User: How does this starting minibinder sit on its target, a deoxynucleoside kinase domain-containing protein from Endopterygota?

Target: MASNVKIKKYAAGSPFTVLIEGNIGSGKTTFLNHFKQFDDHVCLITEPVDKWRNIQSYNLLNLMYSNPEKWAMPFQSYVSLTMLQSHTMQTDKPVKLMERSLYSSKYCFVENLYRSKAMEPAMYHVLQEWFKFIEESIRIRTDLIVYLRTSPDVVYKRIQRRARPEETCIPLNYLKELHDLHENWLIENQGYNSKVIVLNANLDLTHIGTEYKRTEKHIINAAFTPQISQPVLVSPTKRGSLED

Starting binder: SSELVEKIKKAKSLDELIDVLFEDDLGIKLARIIFNVYHDLRRQRYEDGDDDDDDGGSFSEEEVRDQLDYFRSKGKINISDEQFEIAVLIGQKI

A model of the two together, with the target as the first chain:
Amino acid sequence: MASNVKIKKYAAGSPFTVLIEGNIGSGKTTFLNHFKQFDDHVCLITEPVDKWRNIQSYNLLNLMYSNPEKWAMPFQSYVSLTMLQSHTMQTDKPVKLMERSLYSSKYCFVENLYRSKAMEPAMYHVLQEWFKFIEESIRIRTDLIVYLRTSPDVVYKRIQRRARPEETCIPLNYLKELHDLHENWLIENQGYNSKVIVLNANLDLTHIGTEYKRTEKHIINAAFTPQISQPVLVSPTKRGSLED
Amino acid sequence: SSELVEKIKKAKSLDELIDVLFEDDLGIKLARIIFNVYHDLRRQRYEDGDDDDDDGGSFSEEEVRDQLDYFRSKGKINISDEQFEIAVLIGQKI
């Protein structure tokens, strides 16, 4: 039963990859907009909401909020596809910052739809098989997760001030459920995941700048740290091409 | 700028170096420039034949200078000769 610890190595020249995670209304887009000033070395990938609003003239985002029992599975399938496209997108820039990820879908949004009974168990398990296949077969680089940790009450107030058409009726309890799922994934599992930086995103725009600079310091520090052989080495032959 | 140079020379670790650089806007600007220089040099080294090693050791002063010269010649960075030499020093401390 002894299994070796697998060491994942990324191709030289692939970008240092940062996932920006957090609840609805936590300020992920504002965080990414701060990094627009560094466009010459940072590839910014926002959530592909425009793709979700327009697949062959259908707005899956609106359909999902209007009737999740019917539309949650098609919506989450499309979210997963577009997030995988973002994960595998090539760039010459040394840093890639993504607003959310396949993992936020898996651990937070799909999980919530299942637990709230908005997604039928059979549909949930189909998505879990896709997540398993992707994780086993496709090299997805993740070097750092930045968690914009925000209380449900704060995000609720922010959503009311900045309401998008699709978000005008999001109840506080839904935000609490998503918060708990983010906490379970990013805080409670932190003991074996040293890739997570937690930011106090309850701060308003006038005070959040120090957290943004702290994040930039972590990215630069991690990118300059020499990579040392792990105690157990695994050949990267499966990870050197797309067939892996 | 002479104070920044002395702090860079005195830094005993990467963490301390990064803290020094992030004390003011010039240090941050130069840190970002050297970050891009190192990224390009690592990619060049990988393309030259070591597809298993993405973060091997440091680069020589000559390699860093050549890459900085290339960036400046292409208009990708805009720094003075003094700032150029500080960037070289940062690259050597890494």
């Amino acid at each position: 039963m002894a299994s070796n610890v697998k060491i994942k190595k990324y191709a030289a020249g692939s970008p240092f990859t940062v996932l920006i995670e957090g609840n609805i209304g936590s300020g992920k887009t504002t965080f990414l907009n701060h990094f627009k000033q560094f466009d010459d070395h940072v590839c910014l990938i926002t959530e592909p909401v425009d793709k979700w609003r327009n697949i062959q003239s259908y707005n899956l985002l609106n359909l999902m909020y209007s009737n999740p029992e019917k539309w949650a599975m098609p919506f989450q399938s499309y979210v997963s596809l577009t997030m995988l496209q973002s994960h595998t997108m090539q760039t010459d820039k040394p840093v890639k910052l993504m607003e959310r990820s396949l993992y936020s879908s898996k651990y937070c949004f799909v999980e919530n739809l299942y637990r709230s009974k908005a997604m039928e168990p059979a549909m949930y398990h189909v998505l879990q098989e896709w997540f398993k296949f992707i994780e086993e077969s496709i090299r997805i680089r993740t070097d750092l997760i930045v968690y914009l940790r925000t209380s449900p009450d704060v995000v609720y107030k922010r959503i009311q001030r900045r309401a998008r058409p699709e978000e005008t009726c999001i109840p506080l309890n839904y935000l609490k459920e998503l918060h708990d799922l983010h906490e379970n994934w990013l805080i409670e599992n932190q003991g074996y995941n040293s890739k997570v930086i937690v930011l106090n995103a309850n701060l308003d725009l006038t005070h959040i700048g120090t957290e943004y600079k702290r994040t930039e310091k972590h990215i630069i520090n991690a990118a300059f740290t020499p990579q040392i052989s792990q105690p157990v080495l695994v050949s990267p032959t499966k990870r050197g091409s797309l067939e892996d | 700028s002479s104070e920044l140079v002395e702090k860079i020379k005195k830094a005993k670790s990467l963490d301390e170096l990064i803290d020094v650089l992030f004390e003011d806007d010039l240090g941050i600007k130069l840190a970002r420039i050297i970050f891009n220089v190192y990224h390009d040099l690592r990619r060049q080294r990988y393309e030259d034949g070591d597809d298993d090693d993405d973060d091997g050791g440091s680069f020589s002063e000559e390699e860093v200078r050549d890459q900085l010269d290339y960036f400046r010649s292409k208009g990708k960075i805009n720094i003075s000769d003094e700032q150029f030499e500080i960037a070289v020093l940062i690259g050597q401390k890494i």

Advisor: It has no reliably predicted placement on the target. All structures and binding changes here come from computation, not laboratory measurement.

User: What does the first step, L14I/F35R, do?

Advisor: Binder Leu14 in helix 2 and Phe35 in helix 3 have no assignable contacts yet. The pair is predicted to impair binding, so the start remains the running best. The variant is also unplaced, leaving the cause unclear.

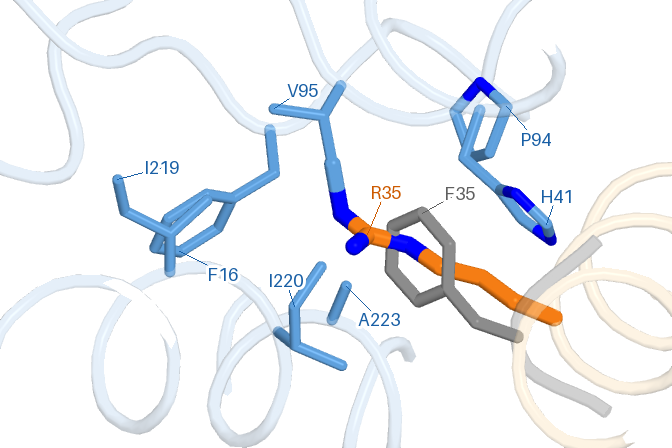
F35R near target Pro94, Val95 and Ile220, with the old side chain gray, the new one orange and target residues blue. Only one of the repeated predictions is pictured each time, with dashes for its possible hydrogen bonds; only those that persist from model to model count as bonds in the text.

User: What about R32Y?

Advisor: Binder Arg32, in helix 3, likewise has no defined partners. The variant is predicted to bind more tightly and becomes the running best. It now settles into place, with Tyr32 against target Phe38, His41, Glu216 and Ile220 and hydrogen bonded to Glu216. An aromatic ring probably suits this partly hydrophobic patch.

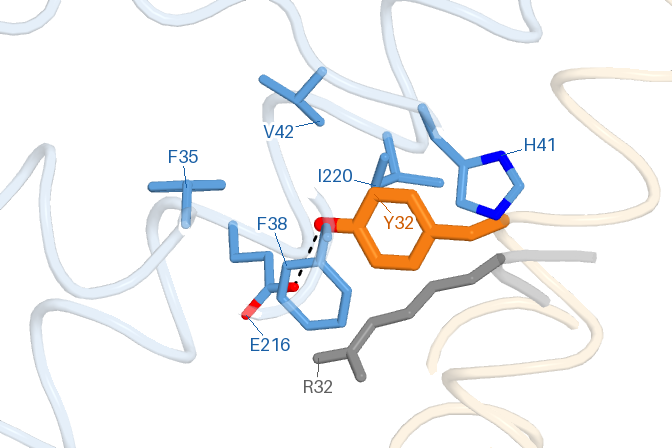
R32Y beside target Phe38, His41, Glu216 and Ile220.

User: And I28F?

Advisor: Binder Ile28, a turn earlier, rests on target Phe38. The predicted effect is strongly negative, so isoleucine stays. The binder loses its defined placement, perhaps because the larger ring crowds that patch.

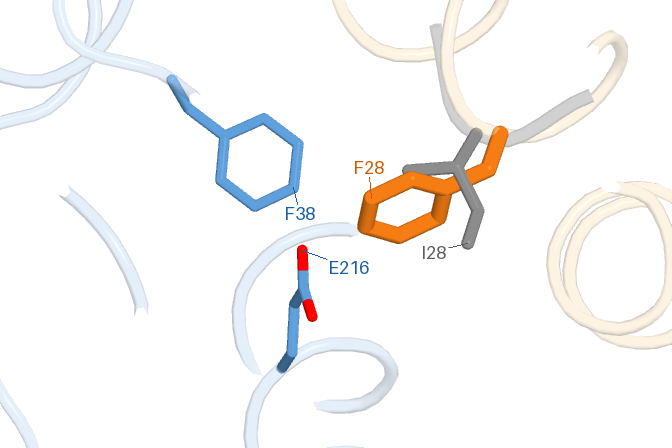
I28F near target Phe38 and Glu216, with the variant overlaid on the earlier pose.

User: How does Y32R/H39V fare?

Advisor: Binder Tyr32 occupies the target's Phe38 patch, while His39, also in helix 3, touches target Gly13 and Pro94 and hydrogen bonds to the Asp92 backbone. This is a far poorer predicted binder and is dropped. No dependable pose remains. Losing the tyrosine is a plausible cause, though this step cannot separate the replacements.

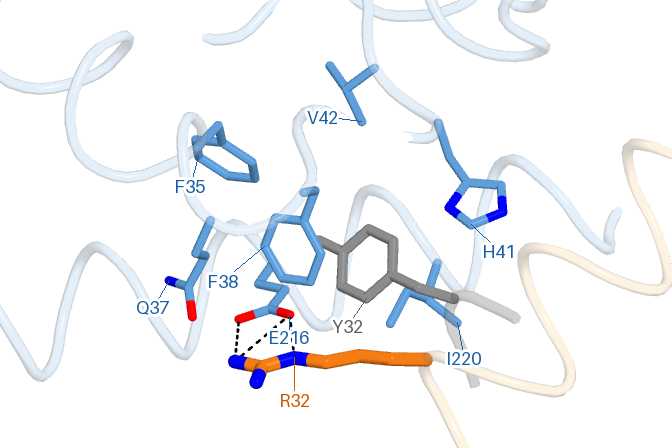
Y32R beside target Phe38, His41 and Glu216.

User: What happens with N36R?

Advisor: Binder Asn36, in helix 3, hydrogen bonds to target His41 and touches Pro94. The replacement is predicted to be damaging and is not kept. Arginine still touches both but bonds to the target's Asp40 backbone instead. Binder Phe22, His39 and Arg42 also lose interactions, suggesting a wider shift.

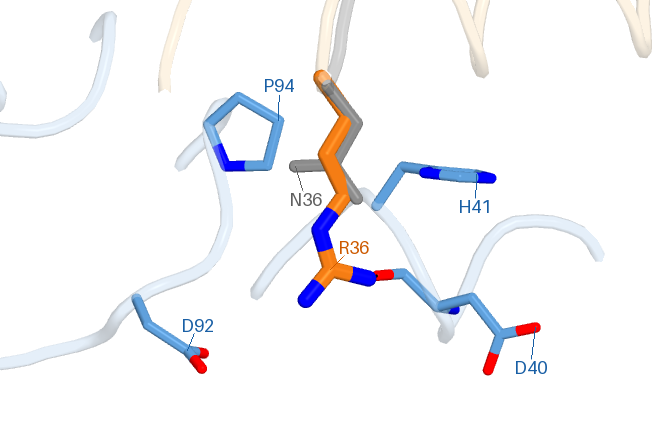
N36R among target Asp40, His41, Asp92 and Pro94.

User: And Y32I?

Advisor: Binder Tyr32 supplies ring packing and the hydrogen bond to target Glu216. With isoleucine, the design is predicted to bind much more weakly, so tyrosine stays. The placement becomes uncertain, suggesting that hydrophobicity alone is insufficient here.

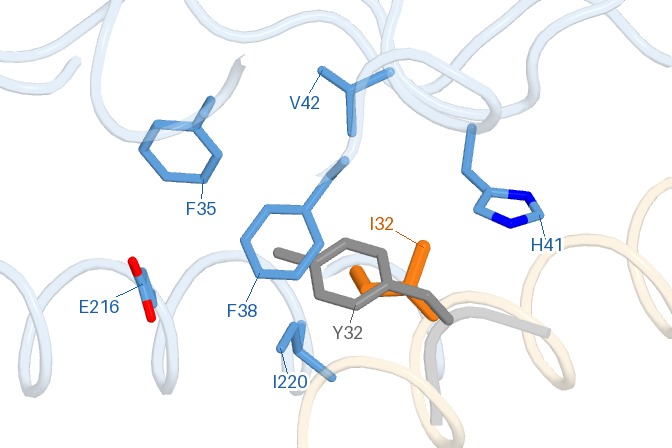
Y32I near target Phe38, Glu216 and Ile220.

User: What does Y32W/D66N do?

Advisor: Binder Tyr32 sits as before, and Asp66 in helix 4 has no consistent target partner. The predicted effect is positive, and both replacements enter the running best. Trp32 lacks the bond to target Glu216 but additionally reaches Val42, Val95 and Ile219, while binder Ile18 and Ala31 meet target Ile220. Asn66 remains without a partner. Broader hydrophobic packing may explain the gain, but neither replacement is tested alone.

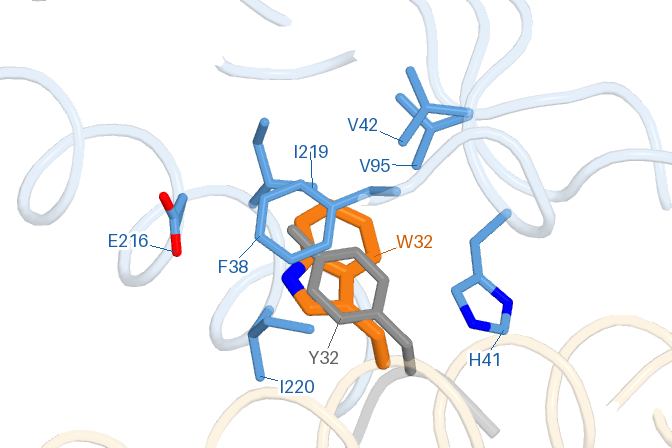
Y32W among target Phe38, Val42, Val95 and Ile219.

User: What about I34L?

Advisor: Binder Ile34, in helix 3, lies against target Phe224. Leucine is predicted to improve binding and is carried forward. It keeps that contact, while binder Tyr38 gains target Phe224, binder Tyr46 gains target Ala11, and binder Trp32 loses target Val95. Leucine's different branching and greater helix preference may seat this stretch better.

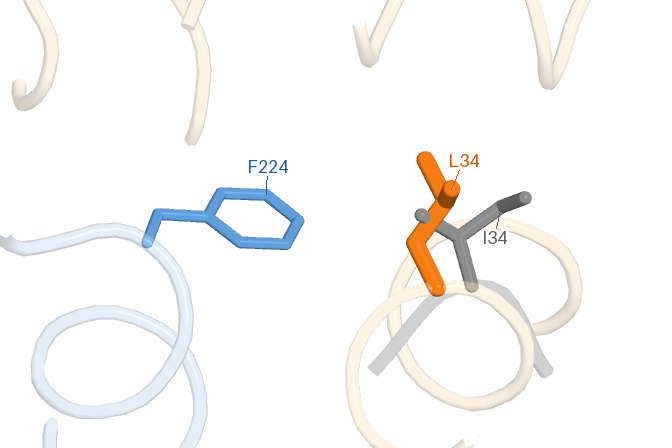
I34L beside target Phe224.

User: And R43D?

Advisor: Binder Arg43, further along helix 3, touches target Gly13 and forms a salt bridge with Asp92. The variant is predicted to bind more weakly and is set aside. Aspartate touches target Ala12 and hydrogen bonds to the Gly13 backbone, but the bridge goes, as does binder Tyr46's contact with Ala11. A short side chain with poor helix preference may fit badly here.

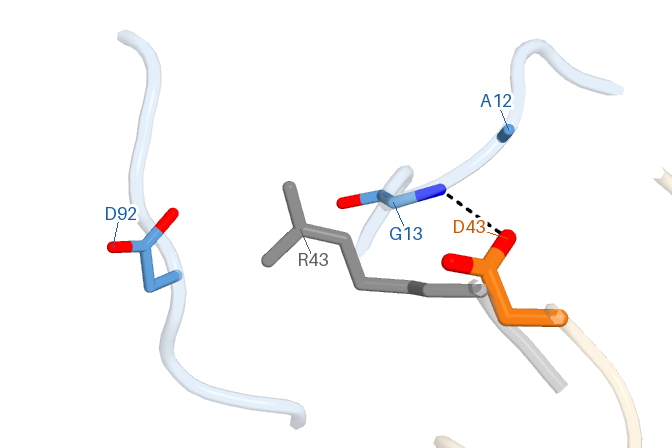
R43D near target Ala12, Gly13 and Asp92.

User: How does N36R fare on the current running best?

Advisor: Binder Asn36 now hydrogen bonds to target His41 and the Asp40 backbone, and touches Pro94. Predicted binding is about unchanged, and asparagine stays. Arginine lies against His41 and Pro94 without those bonds. Its earlier penalty apparently depends on the surrounding design.

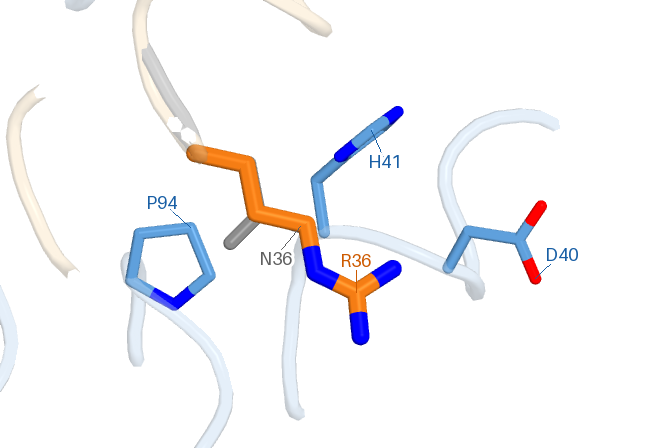
N36R beside target Asp40, His41 and Pro94.

User: What does F35L do?

Advisor: Binder Phe35 contacts target Pro94, Val95, Ile219, Ile220 and Ala223. The replacement is predicted to be advantageous and joins the running best. Leucine meets target Pro94, Ala223 and Phe224. Among other shifts, binder Trp32 trades target Ile219 for Val95 and gains a hydrogen bond to Glu216. The smaller side chain may let its neighbors settle better.

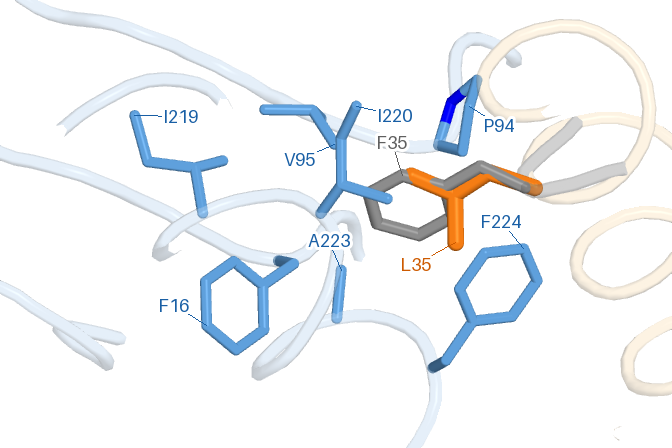
F35L among target Pro94, Val95, Ala223 and Phe224.

User: And W32Q?

Advisor: Binder Trp32 touches target Phe35, Phe38, His41, Val42, Val95 and Ile220, and bonds to Glu216. Glutamine gives a poorer predicted binder and is discarded. It reaches only Phe38 and His41, probably because a flexible polar chain cannot fill the patch as a ring does.

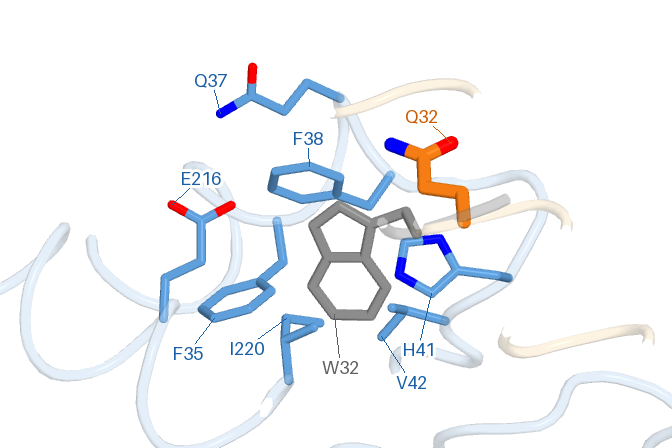
W32Q near target Phe38, His41, Val42 and Ile220.

User: What about W32Y?

Advisor: Binder Trp32 starts with those same contacts. Tyrosine is predicted to bind more tightly, making this the running best. It touches target Phe38, His41, Val42 and Ile220, hydrogen bonds to Glu216, and bonds to His41 through its own backbone. With binder Leu34 and Leu35 present, the smaller ring may fit better, so a position can be worth revisiting after its neighbors change.

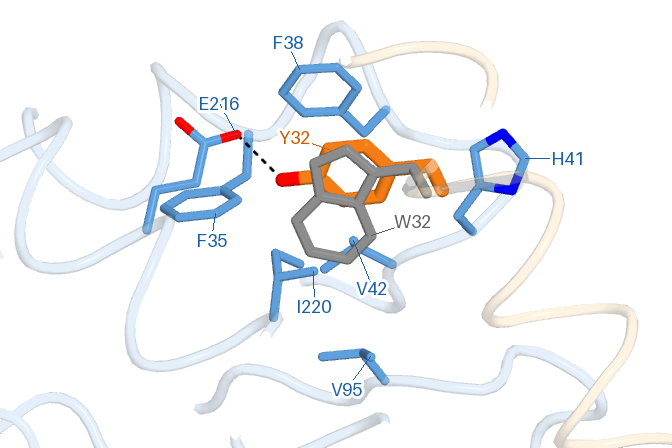
W32Y among target Phe38, His41, Val42 and Glu216.

User: What happens with H39F/D55K?

Advisor: Binder His39 hydrogen bonds to the target's Gly13 and Asp92 backbones, and binder Asp55, in a loop, touches target Ile228. The pair is predicted to be tolerated, without a gain, and is not adopted. Phe39 spreads over target Gly13 to Pro15 and Asp92 to Pro94, while Lys55 has no lasting contact. Added packing may offset the lost interactions.

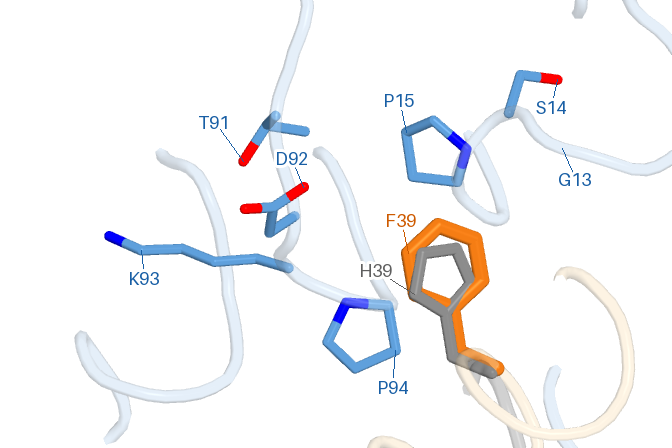
H39F beside target Gly13, Pro15, Asp92 and Pro94.

User: And R43E?

Advisor: Binder Arg43 still touches target Gly13 and pairs with Asp92. The predicted effect is roughly neutral, and arginine stays. Glutamate touches only target Ala12. The salt bridge therefore looks dispensable, and negative charge alone is unlikely to explain aspartate's earlier result.

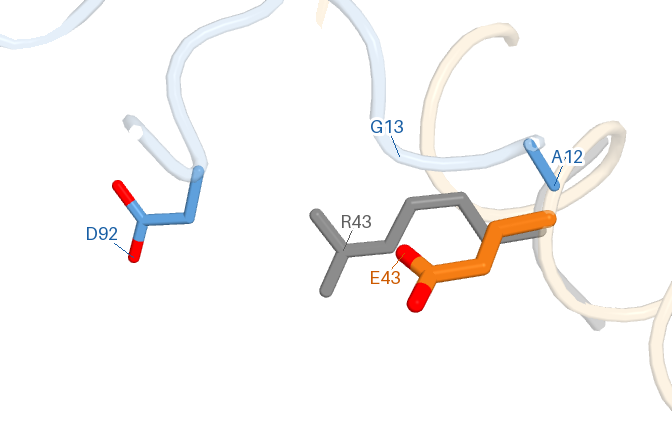
R43E near target Ala12, Gly13 and Asp92.

User: What about R43Y?

Advisor: This replaces the same binder arginine beside target Gly13 and Asp92. Predicted binding is much the same, so the running best stands. Tyrosine keeps only the Gly13 contact, again suggesting that positive charge is optional.

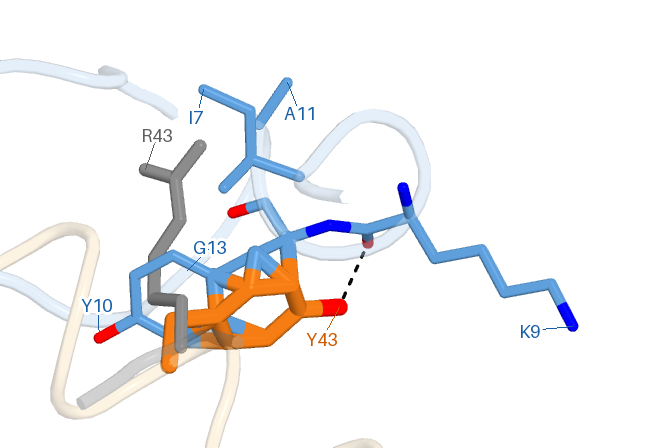
R43Y near target Tyr10, Ala11 and Gly13, with the old binder overlaid on the new pose.

User: How does D15M fare?

Advisor: Binder Asp15, in helix 2, hydrogen bonds to target Asn221. Methionine gives a comparable predicted binder and is not kept. It lies against target His218 and Asn221, perhaps exchanging a polar bond for packing of similar value.

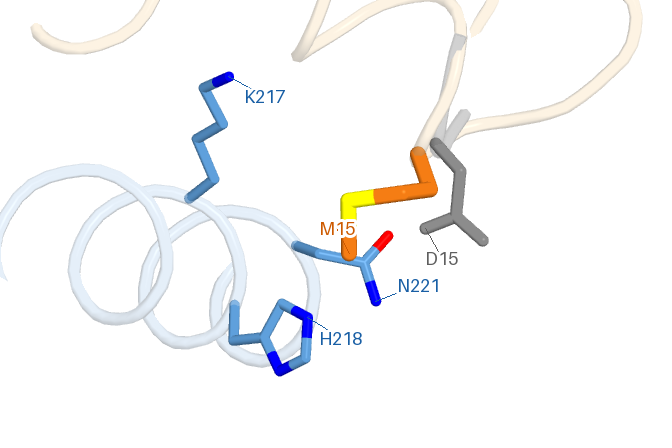
D15M beside target Lys217, His218 and Asn221.

User: And H39D?

Advisor: Binder His39 bonds to the target's Gly13 and Asp92 backbones and touches Pro94. Aspartate is predicted to leave binding about level, and histidine stays. Only the Pro94 contact survives, while binder Arg43 trades its salt bridge for a bond to the target's Thr91 backbone. Histidine's hydrogen bonds appear inessential.

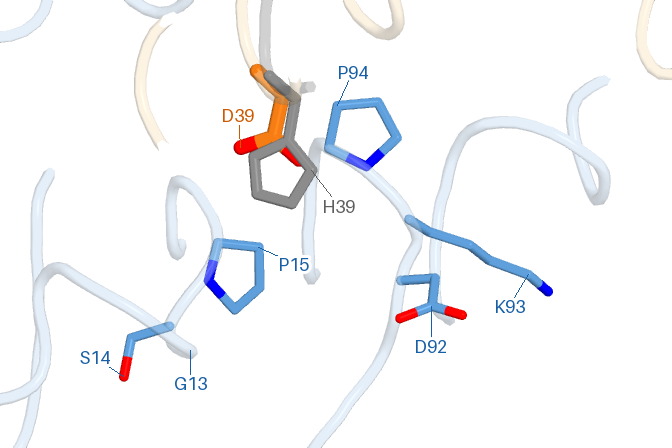
H39D among target Gly13, Asp92 and Pro94.

User: Which design is best overall?

Advisor: The one carrying R32Y/I34L/F35L/D66N, which has a confidently modelled interface and is predicted to bind far more tightly than the start.

Final binder: SSELVEKIKKAKSLDELIDVLFEDDLGIKLAYILLNVYHDLRRQRYEDGDDDDDDGGSFSEEEVRNQLDYFRSKGKINISDEQFEIAVLIGQKI

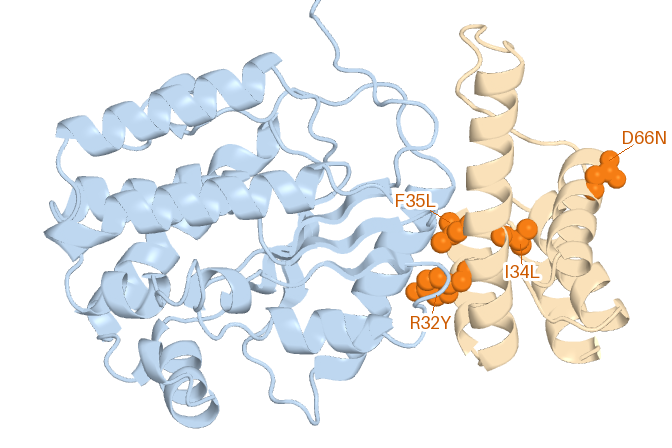
The final complex, with the target pale blue, the binder pale orange and side chains that differ from the start as orange spheres.

User: What does this target want from a binder?

Advisor: The predictions favor an aromatic residue at binder position 32, against target Phe38, His41, Val42 and Ile220, with a tyrosine bonded to Glu216 preferred in the final setting. They also favor leucines at binder positions 34 and 35 around target Phe224. Binder helix 2 adds hydrophobic packing from Leu14, Ile18 and Phe22 and a salt bridge from Asp19 to target Lys217, though none of these is tested individually.

Binder positions 15, 39 and 43 accept varied chemistry, and Asn66 has no demonstrated benefit of its own. The predictions argue against arginine, isoleucine or glutamine at binder position 32 and phenylalanine at 28, and, in at least one setting, against aspartate at 43 and arginine at 36.